Side-chain swaps in a minibinder against a Klebsiella pneumoniae aldo/keto reductase

The starting design was a 69-residue minibinder, with a helix and four strands at its interface, modelled against an aldo/keto reductase from Klebsiella pneumoniae.

Target sequence: IDNRDVDSLIRQALKAGFRHFDTAQAYFNEDGVGRALRYTEVPREQLFITSKIRGRDMGYARTLVSFNETLERLGVEYLELFLIHWPIPAKNLYVETWEASIELEASGLIRSIGVSNFTCQHIERLIEDTGVVSAVNQLELHPHFQQCDVRDYHHEAGIAIQSYSPFGSNGAAVLR

Starting binder: LSHLKFTNEEMMEKAREVMKELGIKEIKAENKTMILFADAFTLWLESDNGITIFIKGDENGVSYAVERN

This is the structural model for those sequences.
């Protein structure tokens, strides 16, 4: 979605009482989100802003630099939630990326840190290596797939599930 | 300027329609989330009674789903 469209969409959502806005580096619209949020009269402390680190920027040092770039594009001094967008196990960088996120949270630049599209094994590796449990795992839980074991694990670990596309990745349901 | 097959008003109207069907009178501001994907956007509307409404706008128009939590 073009940055100009994002600006209009967010302004209308704010008028409709929306205060939570979720974006990502990989969506290439953080500038548009930031523009809309800069012009709002809604106080910053009433907004909840989520973004996510993209795969090319994973790793300890890269995450620290890339996160500052996200703050600059959004025009904010902190985020409420920052997610690792994908574990990308072949890169084997998600633990170091998590360590950078832990540091950013400790410094007050992120209120809560989380992950997206992580399996139970990936989350257990983060806990084993860092001792920090994710606040959130943002997952696609398709309505046609029963994911009871996934829900049970997250409940027992105290991890909130955020379902981002119950229709599947392509949004297969069309309303009439 | 946009090639979207829907408007924000159509998204909000669908949200109100689904809420009416489910007997949900209002959603608190803290429970209203907009997700701005690269090729779509989604409204999350979380009710106090454990029902979540998703309204999605993409290249195919407007769709919705309801999930019990």

The binder's first strand paired with a target strand, through backbone hydrogen bonds from binder Met34 and its neighbours to target His20 and Asp22. The binder's helix lay against target Leu9, Gln12, Ala13, Ala16 and Phe18, while its later strands reached target Gln162 through Phe167.

Every structure and effect on binding described here was computed, and none was measured. Each trial made one swap in the parent sequence, meaning the best design up to that point.

1. Trp44Lys replaced a tryptophan on the binder's second strand that rested against target Gln162 and Ser163. The variant was predicted to bind far more tightly and became the parent sequence. Lys44 hydrogen-bonded to the backbone of target Ser163, while binder Glu67 gained a bond to the same serine and binder Leu36 reached target Phe21. A slender hydrogen-bond donor probably suited this polar spot better than a bulky ring.

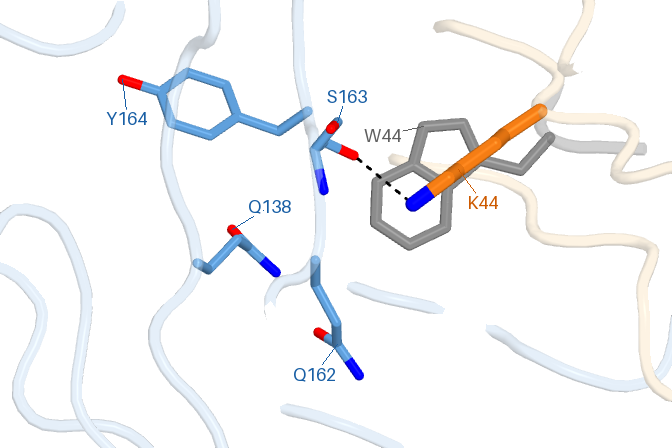
Trp44Lys beside target Gln138, Gln162, Ser163 and Tyr164, with the old side chain in gray, the new one in orange and target residues in blue. Each close-up shows one of several predicted models, with close polar atoms joined by dashes; the text goes by what most predictions agree on, which may be fewer bonds.

2. Ser2Glu altered a loop residue near the binder's N-terminus that only grazed target Asp2. Predicted binding was about the same, and the swap was not kept. The glutamate found no lasting partner, suggesting that its charge stayed in solvent.

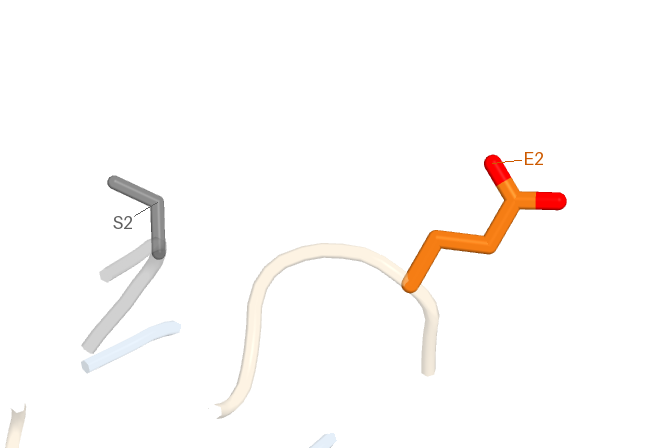
Ser2Glu, with the old binder laid onto the new pose and no target residue near enough to draw.

3. Asn69Asp changed the binder's C-terminal residue, which hydrogen-bonded to target Arg151. The swap was predicted to be tolerated, and the parent sequence stood. Asp69 made no stable target contact, although it could in principle have paired with the arginine. The original bond, at a chain end, was probably worth little.

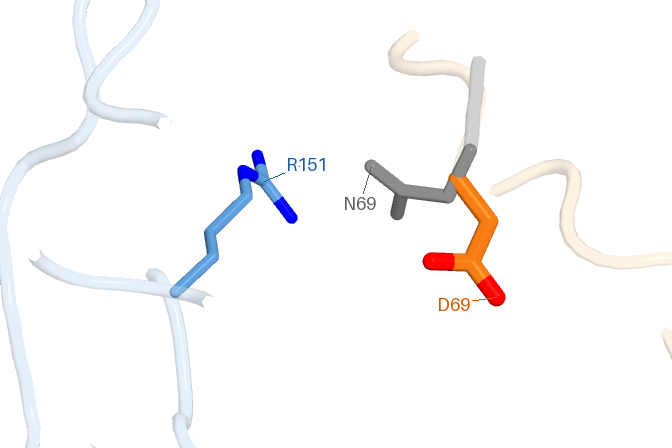
Asn69Asp shown with target Arg151.

4. Phe37Met exchanged a ring in the loop after the binder's first strand, where it lay against target Tyr27 and Tyr164. The prediction hardly moved, so Phe37 stayed. Methionine touched both tyrosines, and a flexible nonpolar chain could apparently stand in for the ring.

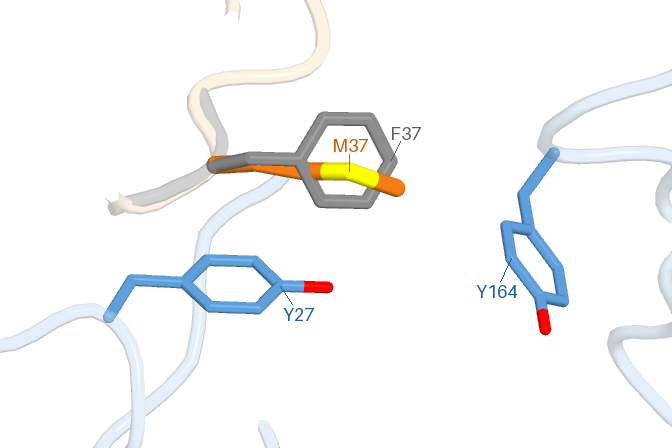
Phe37Met with target Tyr27 and Tyr164.

5. Phe54Leu shortened a side chain on the binder's third strand that contacted target Ser163, Tyr164, Pro166 and Phe167. It was predicted to be tolerated but was not carried forward. Leu54 met target Leu141 and Pro166. Binder Lys56 shifted from target Phe167 to Pro166, and binder Ala65 also lost Phe167. The patch seemed able to repack in a roughly equivalent way.

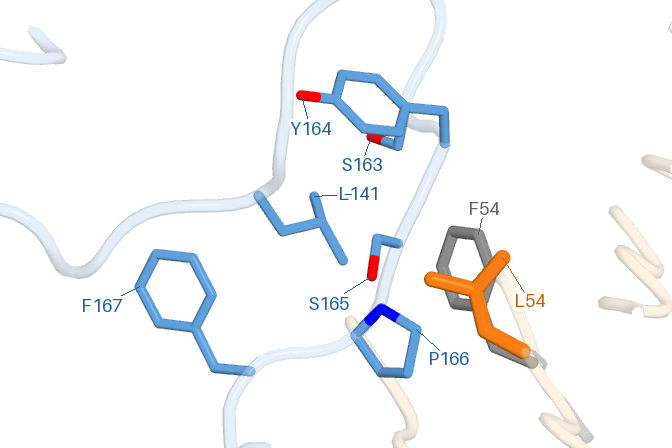
Phe54Leu with target Leu141 and the stretch from Ser163 to Phe167.

6. Lys32Phe replaced a lysine on the binder's first strand that hydrogen-bonded to the backbone of target Ala16, lay along Gly17 and Phe18, and paired backbones with His20. The variant was predicted to bind more weakly and was set aside. Phe32 retained only the Phe18 contact. Binder Met12, Thr33 and Leu45 also lost interactions, though binder Glu30 gained a backbone bond to target His20. The ring could not donate lysine's hydrogen bond, which may have loosened the surrounding region.

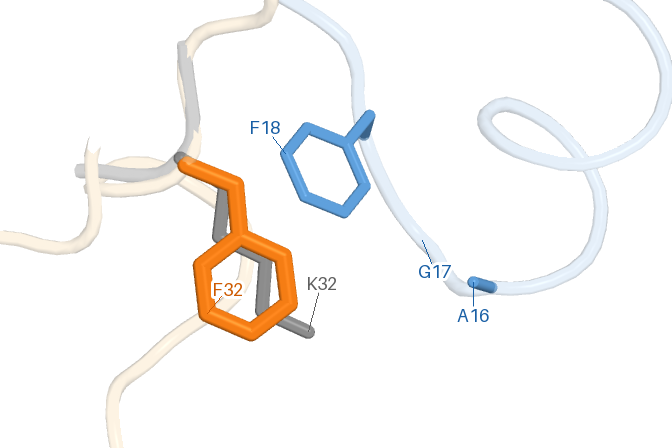
Lys32Phe next to target Ala16, Gly17 and Phe18.

7. Leu45Glu put an acid on the binder's second strand, where leucine had leaned on target Phe18. This was predicted to be damaging, and Leu45 remained. Glu45 still reached Phe18, so the likely cost was holding a charge against a nonpolar ring, partly shielded from water.

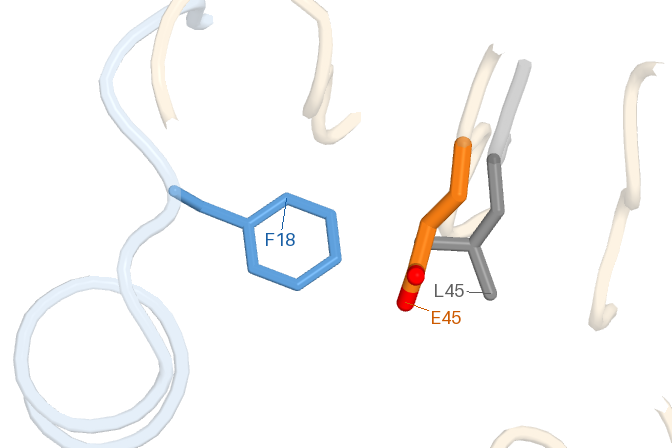
Leu45Glu beside target Phe18.

8. Ala65Lys lengthened a residue on the binder's fourth strand that touched target Phe167. No real change in binding was predicted, and the alanine was retained. Lys65 lay across both Pro166 and Phe167 of the target. There appeared to be room for a long side chain, but little reward for it.

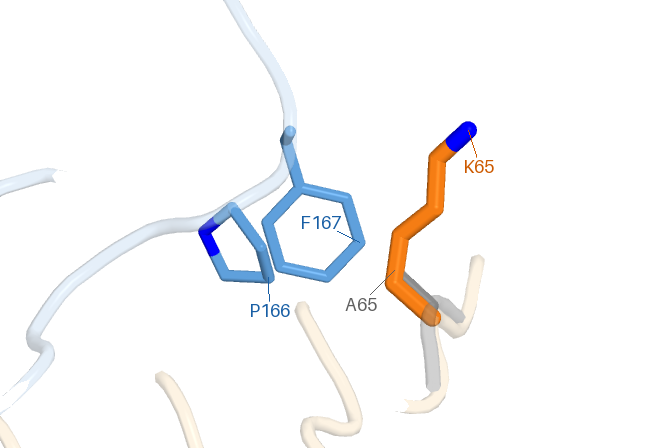
Ala65Lys with target Pro166 and Phe167.

9. Phe41Val trimmed a side chain on the binder's second strand that sat against target Leu9. The swap was predicted to be advantageous and entered the parent sequence. Val41 only brushed target Ile1 and Leu9, so its own contacts did not explain the gain. Elsewhere, binder Ser2 bonded to target Asp5 and binder Val66 paired backbones with target Leu175, while binder Lys32 lost its backbone bond to target His20. Valine favors strands, and its smaller size may have let the binder settle differently.

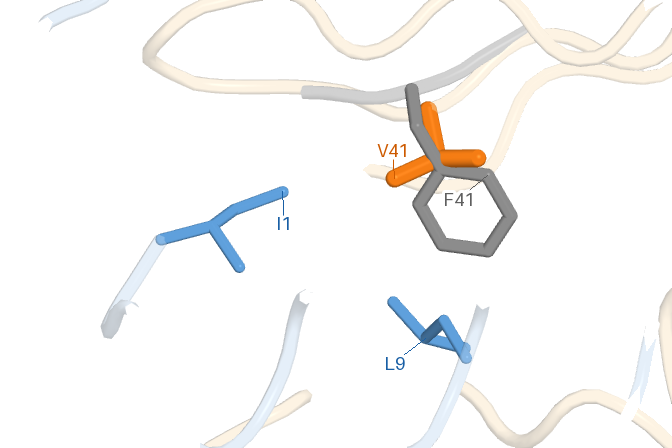
Phe41Val near target Ile1 and Leu9.

10. Arg68Lys kept the positive charge at a position on the binder's fourth strand that contacted target Arg176. Predicted binding stayed level, leaving the parent sequence as it was. Lys68 had no persistent target contact, which implied that the meeting of the two arginines had contributed little.

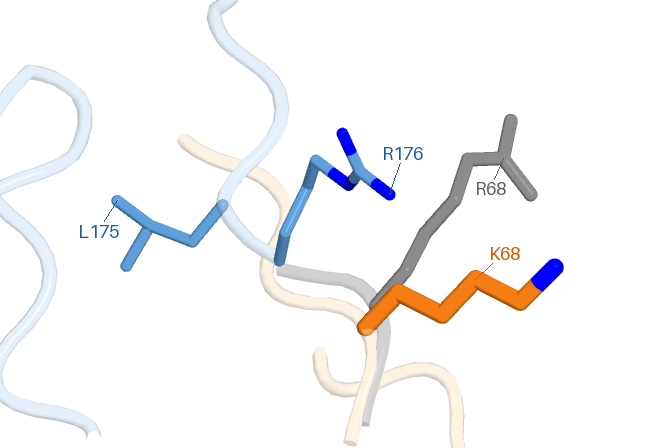
Arg68Lys with target Leu175 and Arg176.

11. Asp39Tyr placed an aromatic ring at a binder loop position that skimmed target Ile1. It was predicted to be tolerated, without a gain, and was not adopted. Tyrosine touched Ile1 just as lightly, so the position was probably too peripheral for the ring to matter.

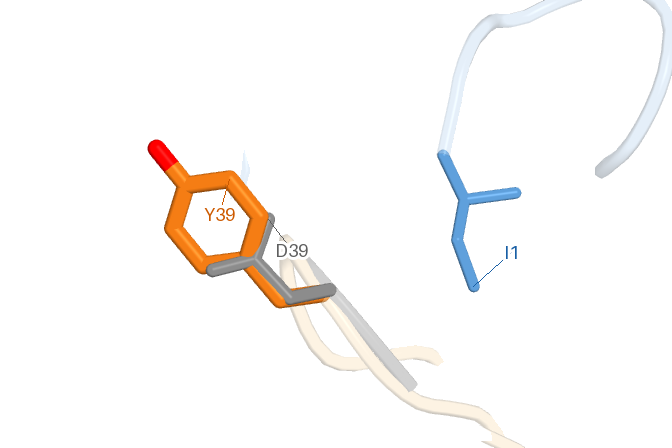
Asp39Tyr near target Ile1.

12. Glu30Ser shortened a binder loop residue whose backbone hydrogen-bonded to target His20. The variant was predicted to bind about as well as the parent sequence, which kept Glu30. Ser30 made no regular contact, but binder Lys32 recovered its backbone bond to His20. One bond may simply have replaced the other.

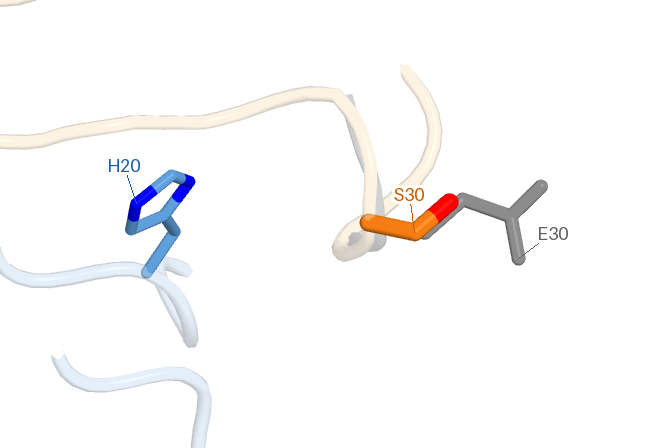
Glu30Ser shown with target His20.

13. Asn8Phe changed a residue on the binder's helix that lay against target Leu9 and Gln12. The variant was predicted to bind more tightly and took over as the parent sequence. Phe8 spread across target Gln12, Ala13, Ala16 and Phe18. Binder Met12 lost its contact with target Ala16, and binder Val66 its bond to target Leu175. Covering this largely nonpolar patch with a ring probably outweighed those losses.

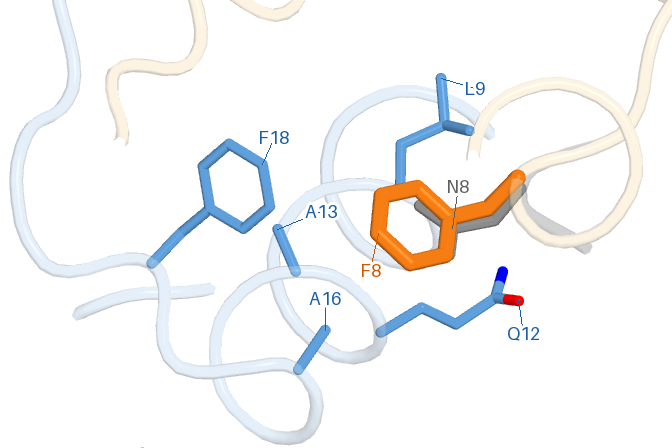
Asn8Phe among target Leu9, Gln12, Ala13, Ala16 and Phe18.

14. Phe54Tyr added a hydroxyl to the binder ring that rested on target Ser163, Pro166 and Phe167. The predicted effect was neutral, and Phe54 stayed. Tyr54 held on to Pro166 and Phe167 and hydrogen-bonded to Ser163, but binder Glu67 lost its own bond to that serine. The exchange of partners likely left no net benefit.

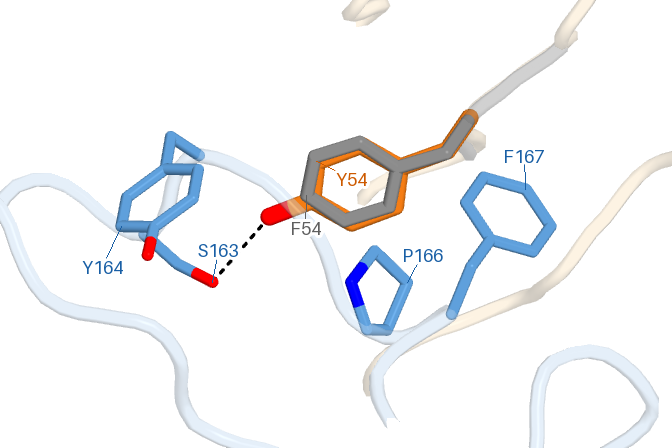
Phe54Tyr with target Ser163, Tyr164, Pro166 and Phe167.

15. Phe37Trp enlarged the binder loop residue that touched target Tyr27 and Tyr164 and bonded through its backbone to target Asn29. The larger ring was predicted to be tolerated, and the parent sequence was unchanged. Trp37 preserved those interactions, while binder Ala65 lost contact with target Pro166. As with methionine, nonpolar coverage seemed to matter more than exact shape.

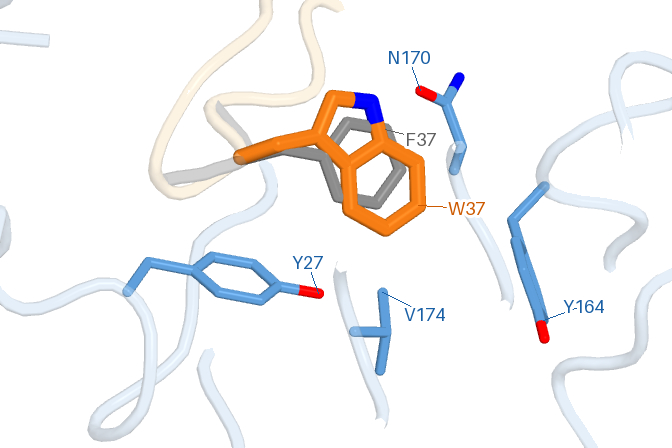
Phe37Trp with target Tyr27, Tyr164, Asn170 and Val174.

16. His3Arg altered a residue in the binder's N-terminal loop that made glancing contact with target Asp5. Binding was predicted to be much the same, and the swap was left out. Arg3 also only grazed Asp5, so the opposite charges apparently formed no firm pair.

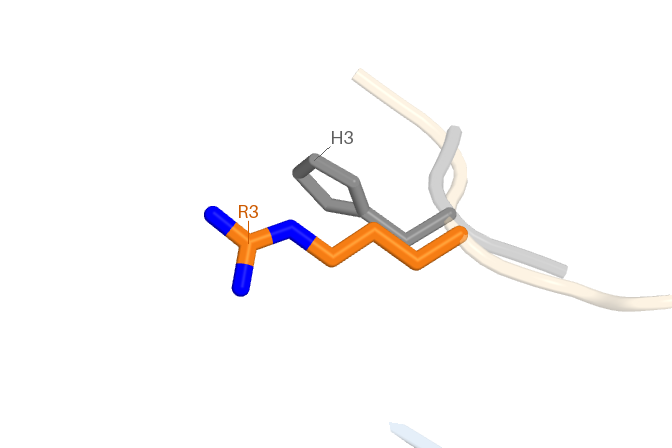
His3Arg, with no target residue close enough to draw.

The best design overall came from trial 13 and carried Asn8Phe + Phe41Val + Trp44Lys. It was predicted to bind far more tightly than the starting design, and its interface was modelled with confidence.

Final binder: LSHLKFTFEEMMEKAREVMKELGIKEIKAENKTMILFADAVTLKLESDNGITIFIKGDENGVSYAVERN

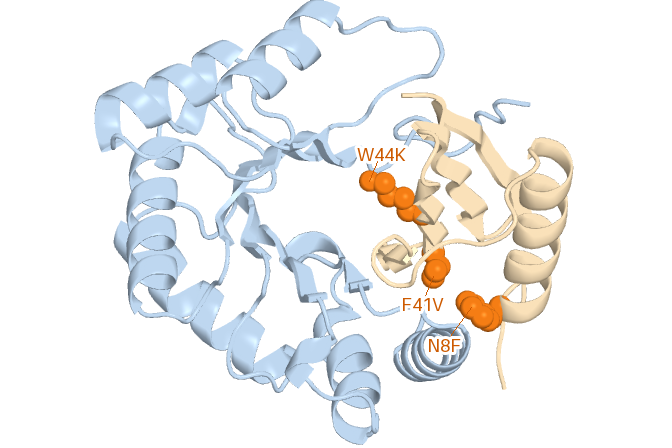
The whole final complex, with the target in pale blue, the binder in pale orange and the side chains from Asn8Phe + Phe41Val + Trp44Lys as orange spheres.

The predictions favored a binder that paired its first strand with target His20 and Asp22 and set nonpolar side chains, binder Met34 and Leu36, against the nearby target helix. Those two residues were never varied, so their role was inferred from contacts alone. Around target Phe18, the preference was for nonpolar cover, with phenylalanine over asparagine at binder position 8 and leucine over glutamate at 45. Lysines able to reach the target backbone were favored at binder position 32, facing target Ala16, and especially at 44, facing target Ser163. At binder position 41, compact valine was preferred.

Binder position 37 accepted phenylalanine, methionine or tryptophan against the target tyrosines, and 54 accepted phenylalanine, leucine or tyrosine beside target Pro166. The swaps tried at binder positions 2, 3, 30, 39, 65, 68 and 69 made little predicted difference. The choices to avoid, by these predictions, were an acid at binder position 45 and bulky aromatic rings at 32, 41 and 44.